# Design review: a nanobody against a lipocalin-like domain-containing protein

A phenylalanine on a loop of the target, a lipocalin-like domain-containing protein, dominates this site, and the starting nanobody surrounds it with CDR and framework residues.

Target sequence: MKRALLILLTISTIIYASCKKNIDGPGEIYGKWRLTETLNDPGDGSGRYEKVKGPAKYLTLDKAGRFEGDAVPELQTFKVLDSIRLEVTLTTLSKPITYYYKVTATTLVLNPPCFEGCGLKFVRQ

Starting nanobody: QLQLVESGGGLVQAGGSMRLSCAASGFTDDTPVGWHRQAPGKQRELVAKIYSEYTDYDDSVKGRFTISRDNTKNTVYLQMNSLKVEDTAVYYCAAIEYVDGDRERYWGQGTQVTVSS

Backbone model:
Amino acid sequence: MKRALLILLTISTIIYASCKKNIDGPGEIYGKWRLTETLNDPGDGSGRYEKVKGPAKYLTLDKAGRFEGDAVPELQTFKVLDSIRLEVTLTTLSKPITYYYKVTATTLVLNPPCFEGCGLKFVRQ
Amino acid sequence: QLQLVESGGGLVQAGGSMRLSCAASGFTDDTPVGWHRQAPGKQRELVAKIYSEYTDYDDSVKGRFTISRDNTKNTVYLQMNSLKVEDTAVYYCAAIEYVDGDRERYWGQGTQVTVSS
């Protein structure tokens, strides 16, 4: 009876974890993210994502609308405008600008409004 | 779709100046815009770009060309100074718009710039 109950609990935990990992739909933008890929474009629109090299770099978005971390150090604050847009402030600009974003339970993509296309891909930590 | 209207091209003497305009009713301060040119028998090349306060230029035009934006007129300009015969091309503006989360690039019809010696 006790062994059967423990087996049922462990099976339920495994099923729950698998279902949660397989549900990669819309996610929450807040949390800690590791930079994994950047979009590299030589200026002609042919850019592709490439894996980052070197020590791991991180970006944290908190519920107060602040950026932290070393992945994109110029990012200061954000406001979620809707399901695809952030209003962000940067240390290098006098006005806010719009970043585009896609977020799932496990991934974050940020697209600054560069002409050639800029992209940053992250995985949730 | 975003529709871009270029104007301001024509014939100019080497060493002269010319200003191109790119207008669209859908421009905002954040709309990325680029000026490209295509000379006869050459590939189209990006010569200047602007988004928000950032500008950048191809090395061949740095110090001679200036891209700017007038938000009150929904217009992006390319001021071309110290023009050379090598600057002869059809000039195109292009803009980026996000439509349903997808990044879309829109092109104007082009305006001819001819620099005579």

Numbering is sequential along each chain rather than by antibody convention, making this residue target Phe115. The site covers its loop and the target stretch around Thr92 to Tyr100. All structures, and all judgments of whether binding rises, falls or holds, are computed rather than measured. Each variant is built on and compared with the best design so far, called the parent sequence.

## 1. Y98S

With Y98S, the binder is predicted to hold the target less firmly. Serine at this CDR3 position still meets target Tyr100, but probably covers it less well than an aromatic ring does. Binder Glu53 also loses its packing against target Leu93. The mutation is dropped.

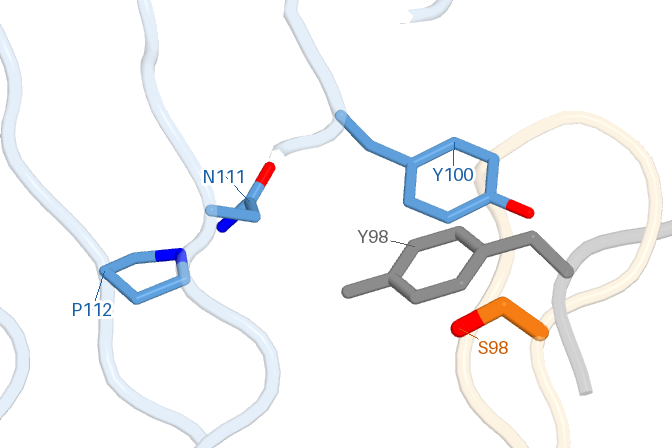
Y98S, with the old side chain in gray, the new one in orange, and target Tyr100, Asn111 and Pro112 in blue. These views use one predicted model apiece and draw its polar contacts as dashes; some don't hold up in repeat predictions, and the text doesn't count them.

## 2. D29Y and Y98W

The binder is modified through D29Y and Y98W, and its predicted affinity rises. In CDR1, Asp29 only grazes target Lys95, whereas Tyr29 lies against Lys95 and Ile97 and hydrogen-bonds to the backbone of Pro96 and Ile97. In CDR3, Trp98 keeps target Tyr100 and adds Asn111. Either larger side chain could supply the gain, and both enter the parent sequence.

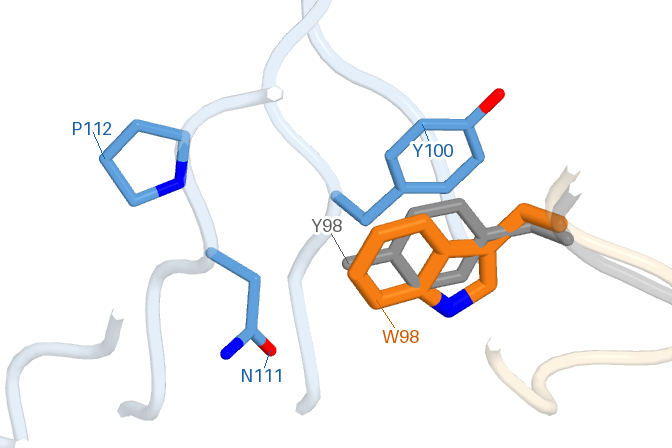
Y98W beside target Tyr100, Asn111 and Pro112.

## 3. Y29L and A94Y

The expected effect of Y29L with A94Y on affinity is severely detrimental. The variant cannot be placed reliably, so its contacts are unknown. Leucine removes the CDR1 ring that meets target Lys95 and Ile97, while tyrosine may not fit where little Ala94 of CDR3 meets target Phe115. Neither is kept.

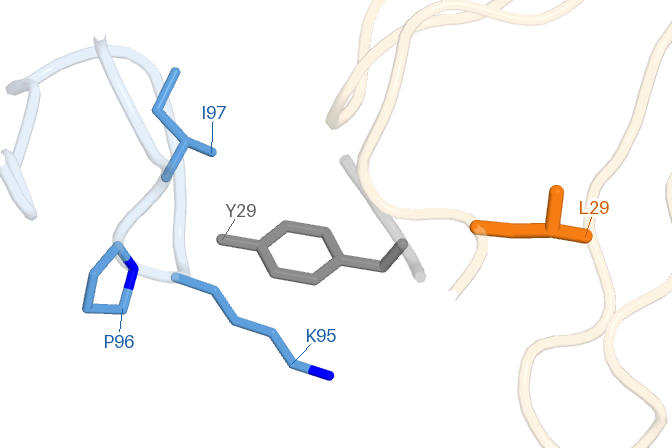
Y29L near target Lys95, Pro96 and Ile97, with the variant laid onto the parent's pose.

## 4. Y51V

When Y51V is applied, modelled binding strengthens greatly. Tyr51 in CDR2 touches target Pro113 and Cys114, and valine keeps only Pro113. Elsewhere, binder Ser52 gains target Leu93 and binder Arg103 gains target Gly117, although binder Tyr29 loses its hydrogen bond to target Pro96. The compact side chain may let the neighboring loops settle closer. Val51 joins the parent sequence.

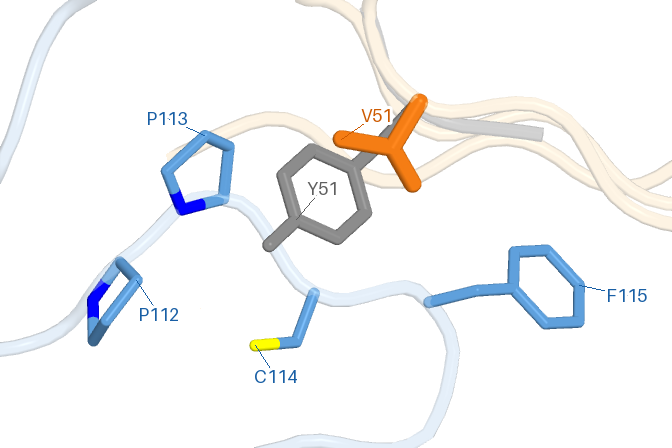
Y51V beside target Pro112, Pro113, Cys114 and Phe115.

## 5. D30H and K49Y

For D30H with K49Y, the computed binding outlook is strongly negative. His30 in CDR1 touches target Ile97 and Thr98 but lacks the aspartate's hydrogen bond to the Thr98 backbone. Tyr49 in CDR2 stays on target Phe115 but cannot replace the lysine's salt bridge to Glu116. Packing on target Leu93 also thins. Either lost polar interaction could matter, and the parent sequence stands.

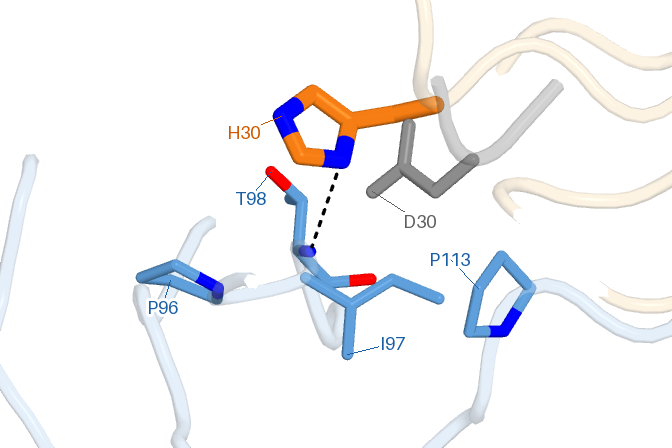
D30H beside target Pro96, Ile97, Thr98 and Pro113.

## 6. Y29N and V33I

Relative to the parent sequence, Y29N with V33I is predicted to reduce binding. Both sit in CDR1. Asn29 merely brushes target Lys95 and Pro96, giving up the ring's contact with Lys95 and Ile97, and binder Ser52 leaves target Leu93. Binder residue 33 hardly reaches target Phe115 in either form, so the lost ring is the likelier cause, though it is not isolated. Both are dropped.

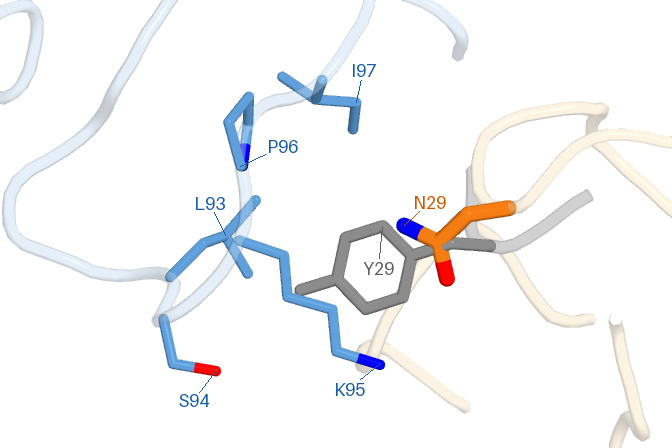
Y29N along the target stretch from Leu93 to Ile97.

## 7. I96F

With I96F, the binder is expected to grip the target far less firmly. Phe96 in CDR3 contacts target Phe115 as isoleucine does, but binder Ala94 and Arg105 lose their contacts with it, including the arginine's backbone hydrogen bond. The larger ring seems to crowd out its neighbors. Ile96 stays.

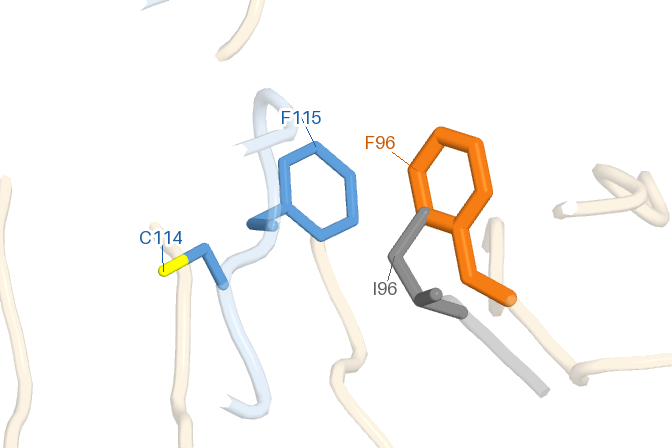
I96F beside target Cys114 and Phe115.

## 8. D30N and I96Y

Through D30N and I96Y, computed affinity falls sharply. Asn30 keeps the hydrogen bond to the target Thr98 backbone, while its packing moves from Ile97 to Thr98 and Pro113. Tyr96 touches target Phe115, but binder Arg105 again loses that residue, and binder Arg103 leaves target Gly117. The resemblance to I96F suggests that a ring at 96 is the main problem. Neither is carried forward.

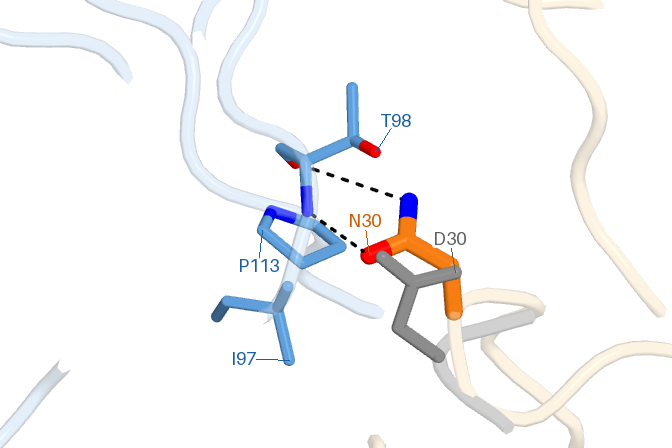
D30N beside target Ile97, Thr98 and Pro113.

## 9. R105K

From R105K, essentially no effect on affinity is expected. Lysine in CDR3 still rests against target Phe115 but lacks the arginine's hydrogen bond to its backbone. That bond appears dispensable when a long, positively charged side chain remains. The parent sequence keeps Arg105.

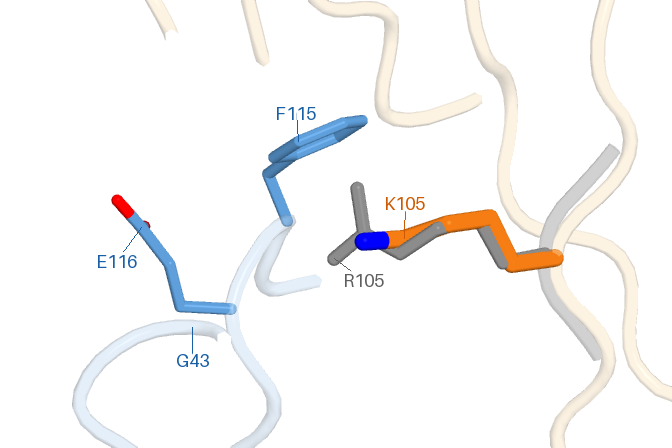
R105K beside target Gly43, Phe115 and Glu116.

## 10. W98V and R105V

When W98V and R105V are applied in CDR3, predicted binding weakens greatly. Val98 still reaches target Tyr100 and Asn111, but Val105 meets target Gly45 instead of Phe115. The binder appears to shift: its Arg103 and Trp107 pick up target Leu39, Asp41 and Asp44, while its Tyr29 and Ser52 lose their packing. Even a new salt bridge from Arg103 to target Asp41 does not seem to compensate, and the variant is set aside.

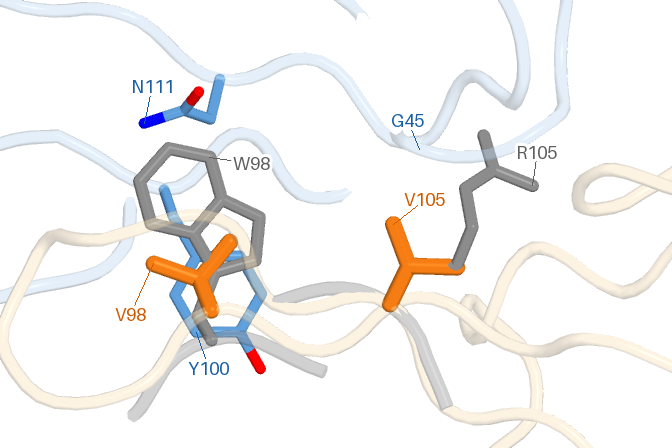
W98V and R105V with target Gly45, Tyr100 and Asn111, the old binder laid onto the new pose.

## 11. K49F and A95P

For K49F with A95P, the predicted outlook for binding is much poorer. No trustworthy complex emerges, so the explanation rests on chemistry. Phenylalanine cannot pair with target Glu116 as binder Lys49 does. Binder Ala95 scarcely meets target Phe115, but proline there could distort the base of CDR3. The parent sequence is unchanged.

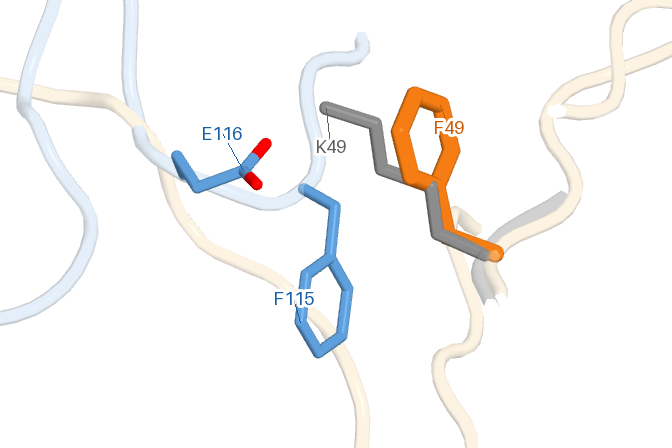
K49F near target Phe115 and Glu116, with the variant laid onto the parent's pose.

## 12. S52A

Compared with the parent sequence, S52A improves modelled binding. Both serine and alanine at this CDR2 position lie against target Leu93, so the contacts alone do not explain the gain. Removing a hydroxyl beside a leucine may make the surface easier to bury. Ala52 is carried forward.

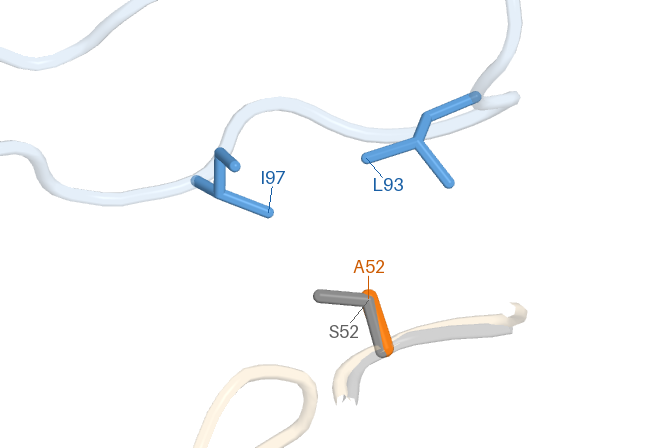
S52A beside target Leu93 and Ile97.

## 13. E53R and Y54L

With E53R and Y54L in CDR2, the binder's predicted hold loosens. Arg53 keeps target Leu93 but trades the glutamate's hydrogen bonds to Ser94 for one to the Thr92 backbone. Leu54 makes no lasting contact, whereas tyrosine hydrogen-bonds to target Thr92 and rests on Thr92 and Leu93. Either loss could contribute, and both mutations are dropped.

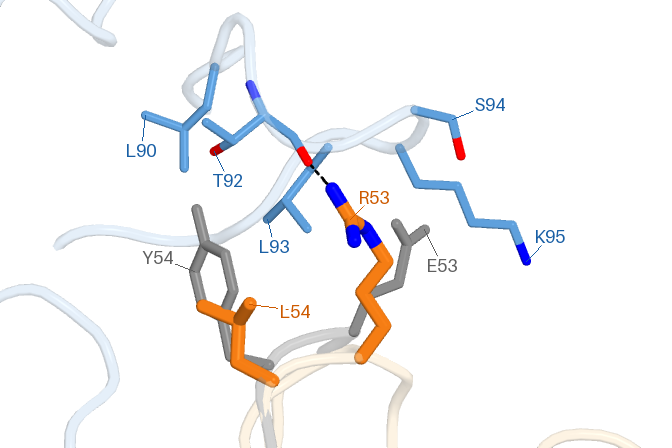
E53R and Y54L beside target Leu90, Thr92, Leu93, Ser94 and Lys95.

## 14. P32F

The binder is altered through P32F, and its computed affinity drops steeply. Pro32 in CDR1 nestles against target Pro113, Cys114 and Phe115, while phenylalanine keeps only Cys114 and reaches Gly43. Binder Lys49 loses its salt bridge to target Glu116, and binder Arg103 its hydrogen bond to target Cys114. The bulky ring probably disturbs the seating of the whole target loop. Pro32 stays.

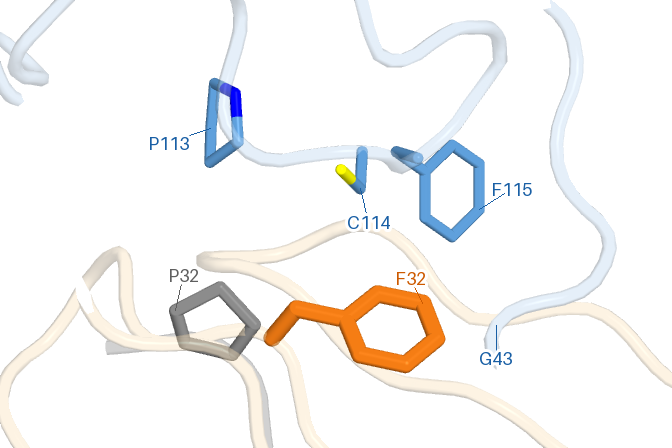
P32F among target Gly43, Pro113, Cys114 and Phe115.

## 15. Y54K and R105K

The expected effect of Y54K with R105K on affinity is about neutral. Lys54 gives up the tyrosine's contacts with target Thr92 and Leu93, and Lys105 again touches target Phe115 without the hydrogen bond. Binder Tyr54 thus appears to contribute little, which points tentatively to E53R as the cost in variant 13. The parent sequence stands.

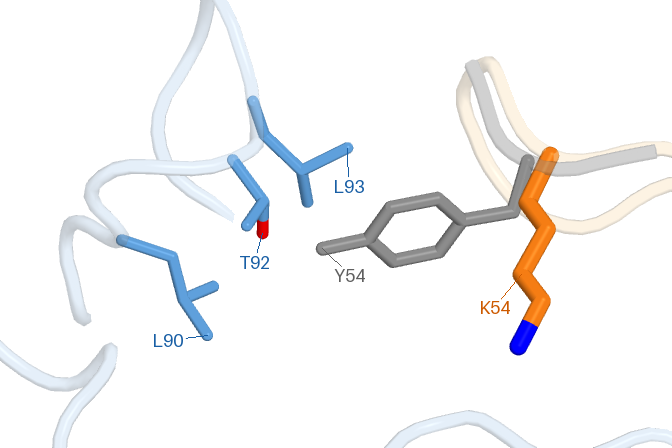
Y54K near target Leu90, Thr92 and Leu93.

## 16. Y29F and R105Y

When Y29F and R105Y are applied, binding is predicted to weaken greatly. Phe29 retains target Lys95 and Ile97, and Tyr105 retains both packing and a backbone hydrogen bond with target Phe115. Target Cys114 loses its hydrogen bond from binder Arg103 but gains contact with binder Val51. These modest changes do not account for so large a drop, though the lost hydroxyl at 29 or charge at 105 may matter. Neither is kept.

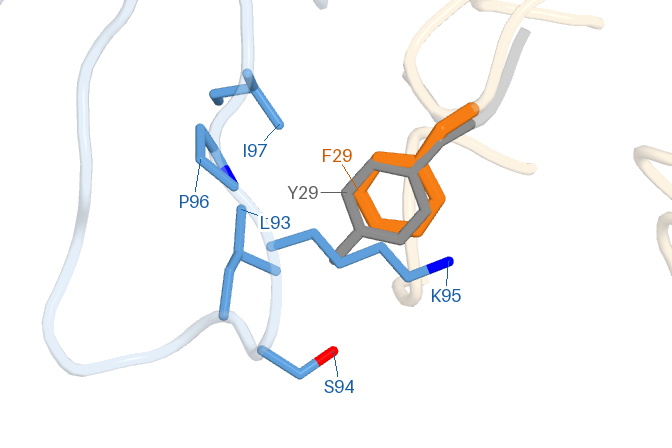
Y29F along the target stretch from Leu93 to Ile97.

## The resulting design

The best design is variant 12, which carries D29Y, Y51V, S52A and Y98W. It is predicted to bind far better than the starting nanobody, and its interface is modelled with confidence.

Final sequence: QLQLVESGGGLVQAGGSMRLSCAASGFTYDTPVGWHRQAPGKQRELVAKIVAEYTDYDDSVKGRFTISRDNTKNTVYLQMNSLKVEDTAVYYCAAIEWVDGDRERYWGQGTQVTVSS

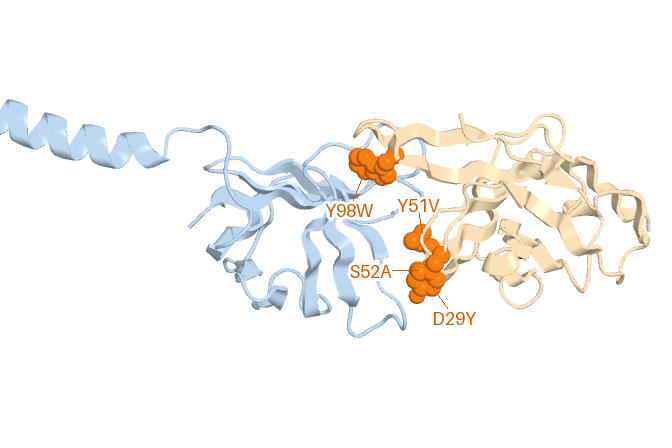
The whole final complex, with the target in pale blue, the binder in pale orange and the side chains that differ from the start as orange spheres.

## What this target wants

The predictions favor a close-fitting pocket around target Phe115, formed by binder Pro32, His36, Leu46, Lys49, Ala94, Ile96 and either arginine or lysine at 105. At its rim, the better designs keep binder Lys49 paired with target Glu116, and binder Arg103 hydrogen-bonded to the backbone of target Cys114 and Phe115.

In CDR2, small nonpolar side chains have the clearest support: valine at 51 against target Pro113, and alanine at 52 against target Leu93. Large aromatics are favored farther out, with binder Tyr29 on target Lys95 and Ile97 and binder Trp98 on target Tyr100 and Asn111, although their benefit is seen only as a pair. Hydrogen bonds from binder Asp30 and Glu53 to target Thr98 and Ser94, respectively, look worth keeping, while position 54 tolerates lysine.

The predictions disfavor aromatic rings at binder positions 32 and 96, and a small side chain at 98. On the less direct evidence of paired mutations, they also argue against bulk at 94, proline at 95, replacing Tyr29, and removing the positive charge at 49 or 105.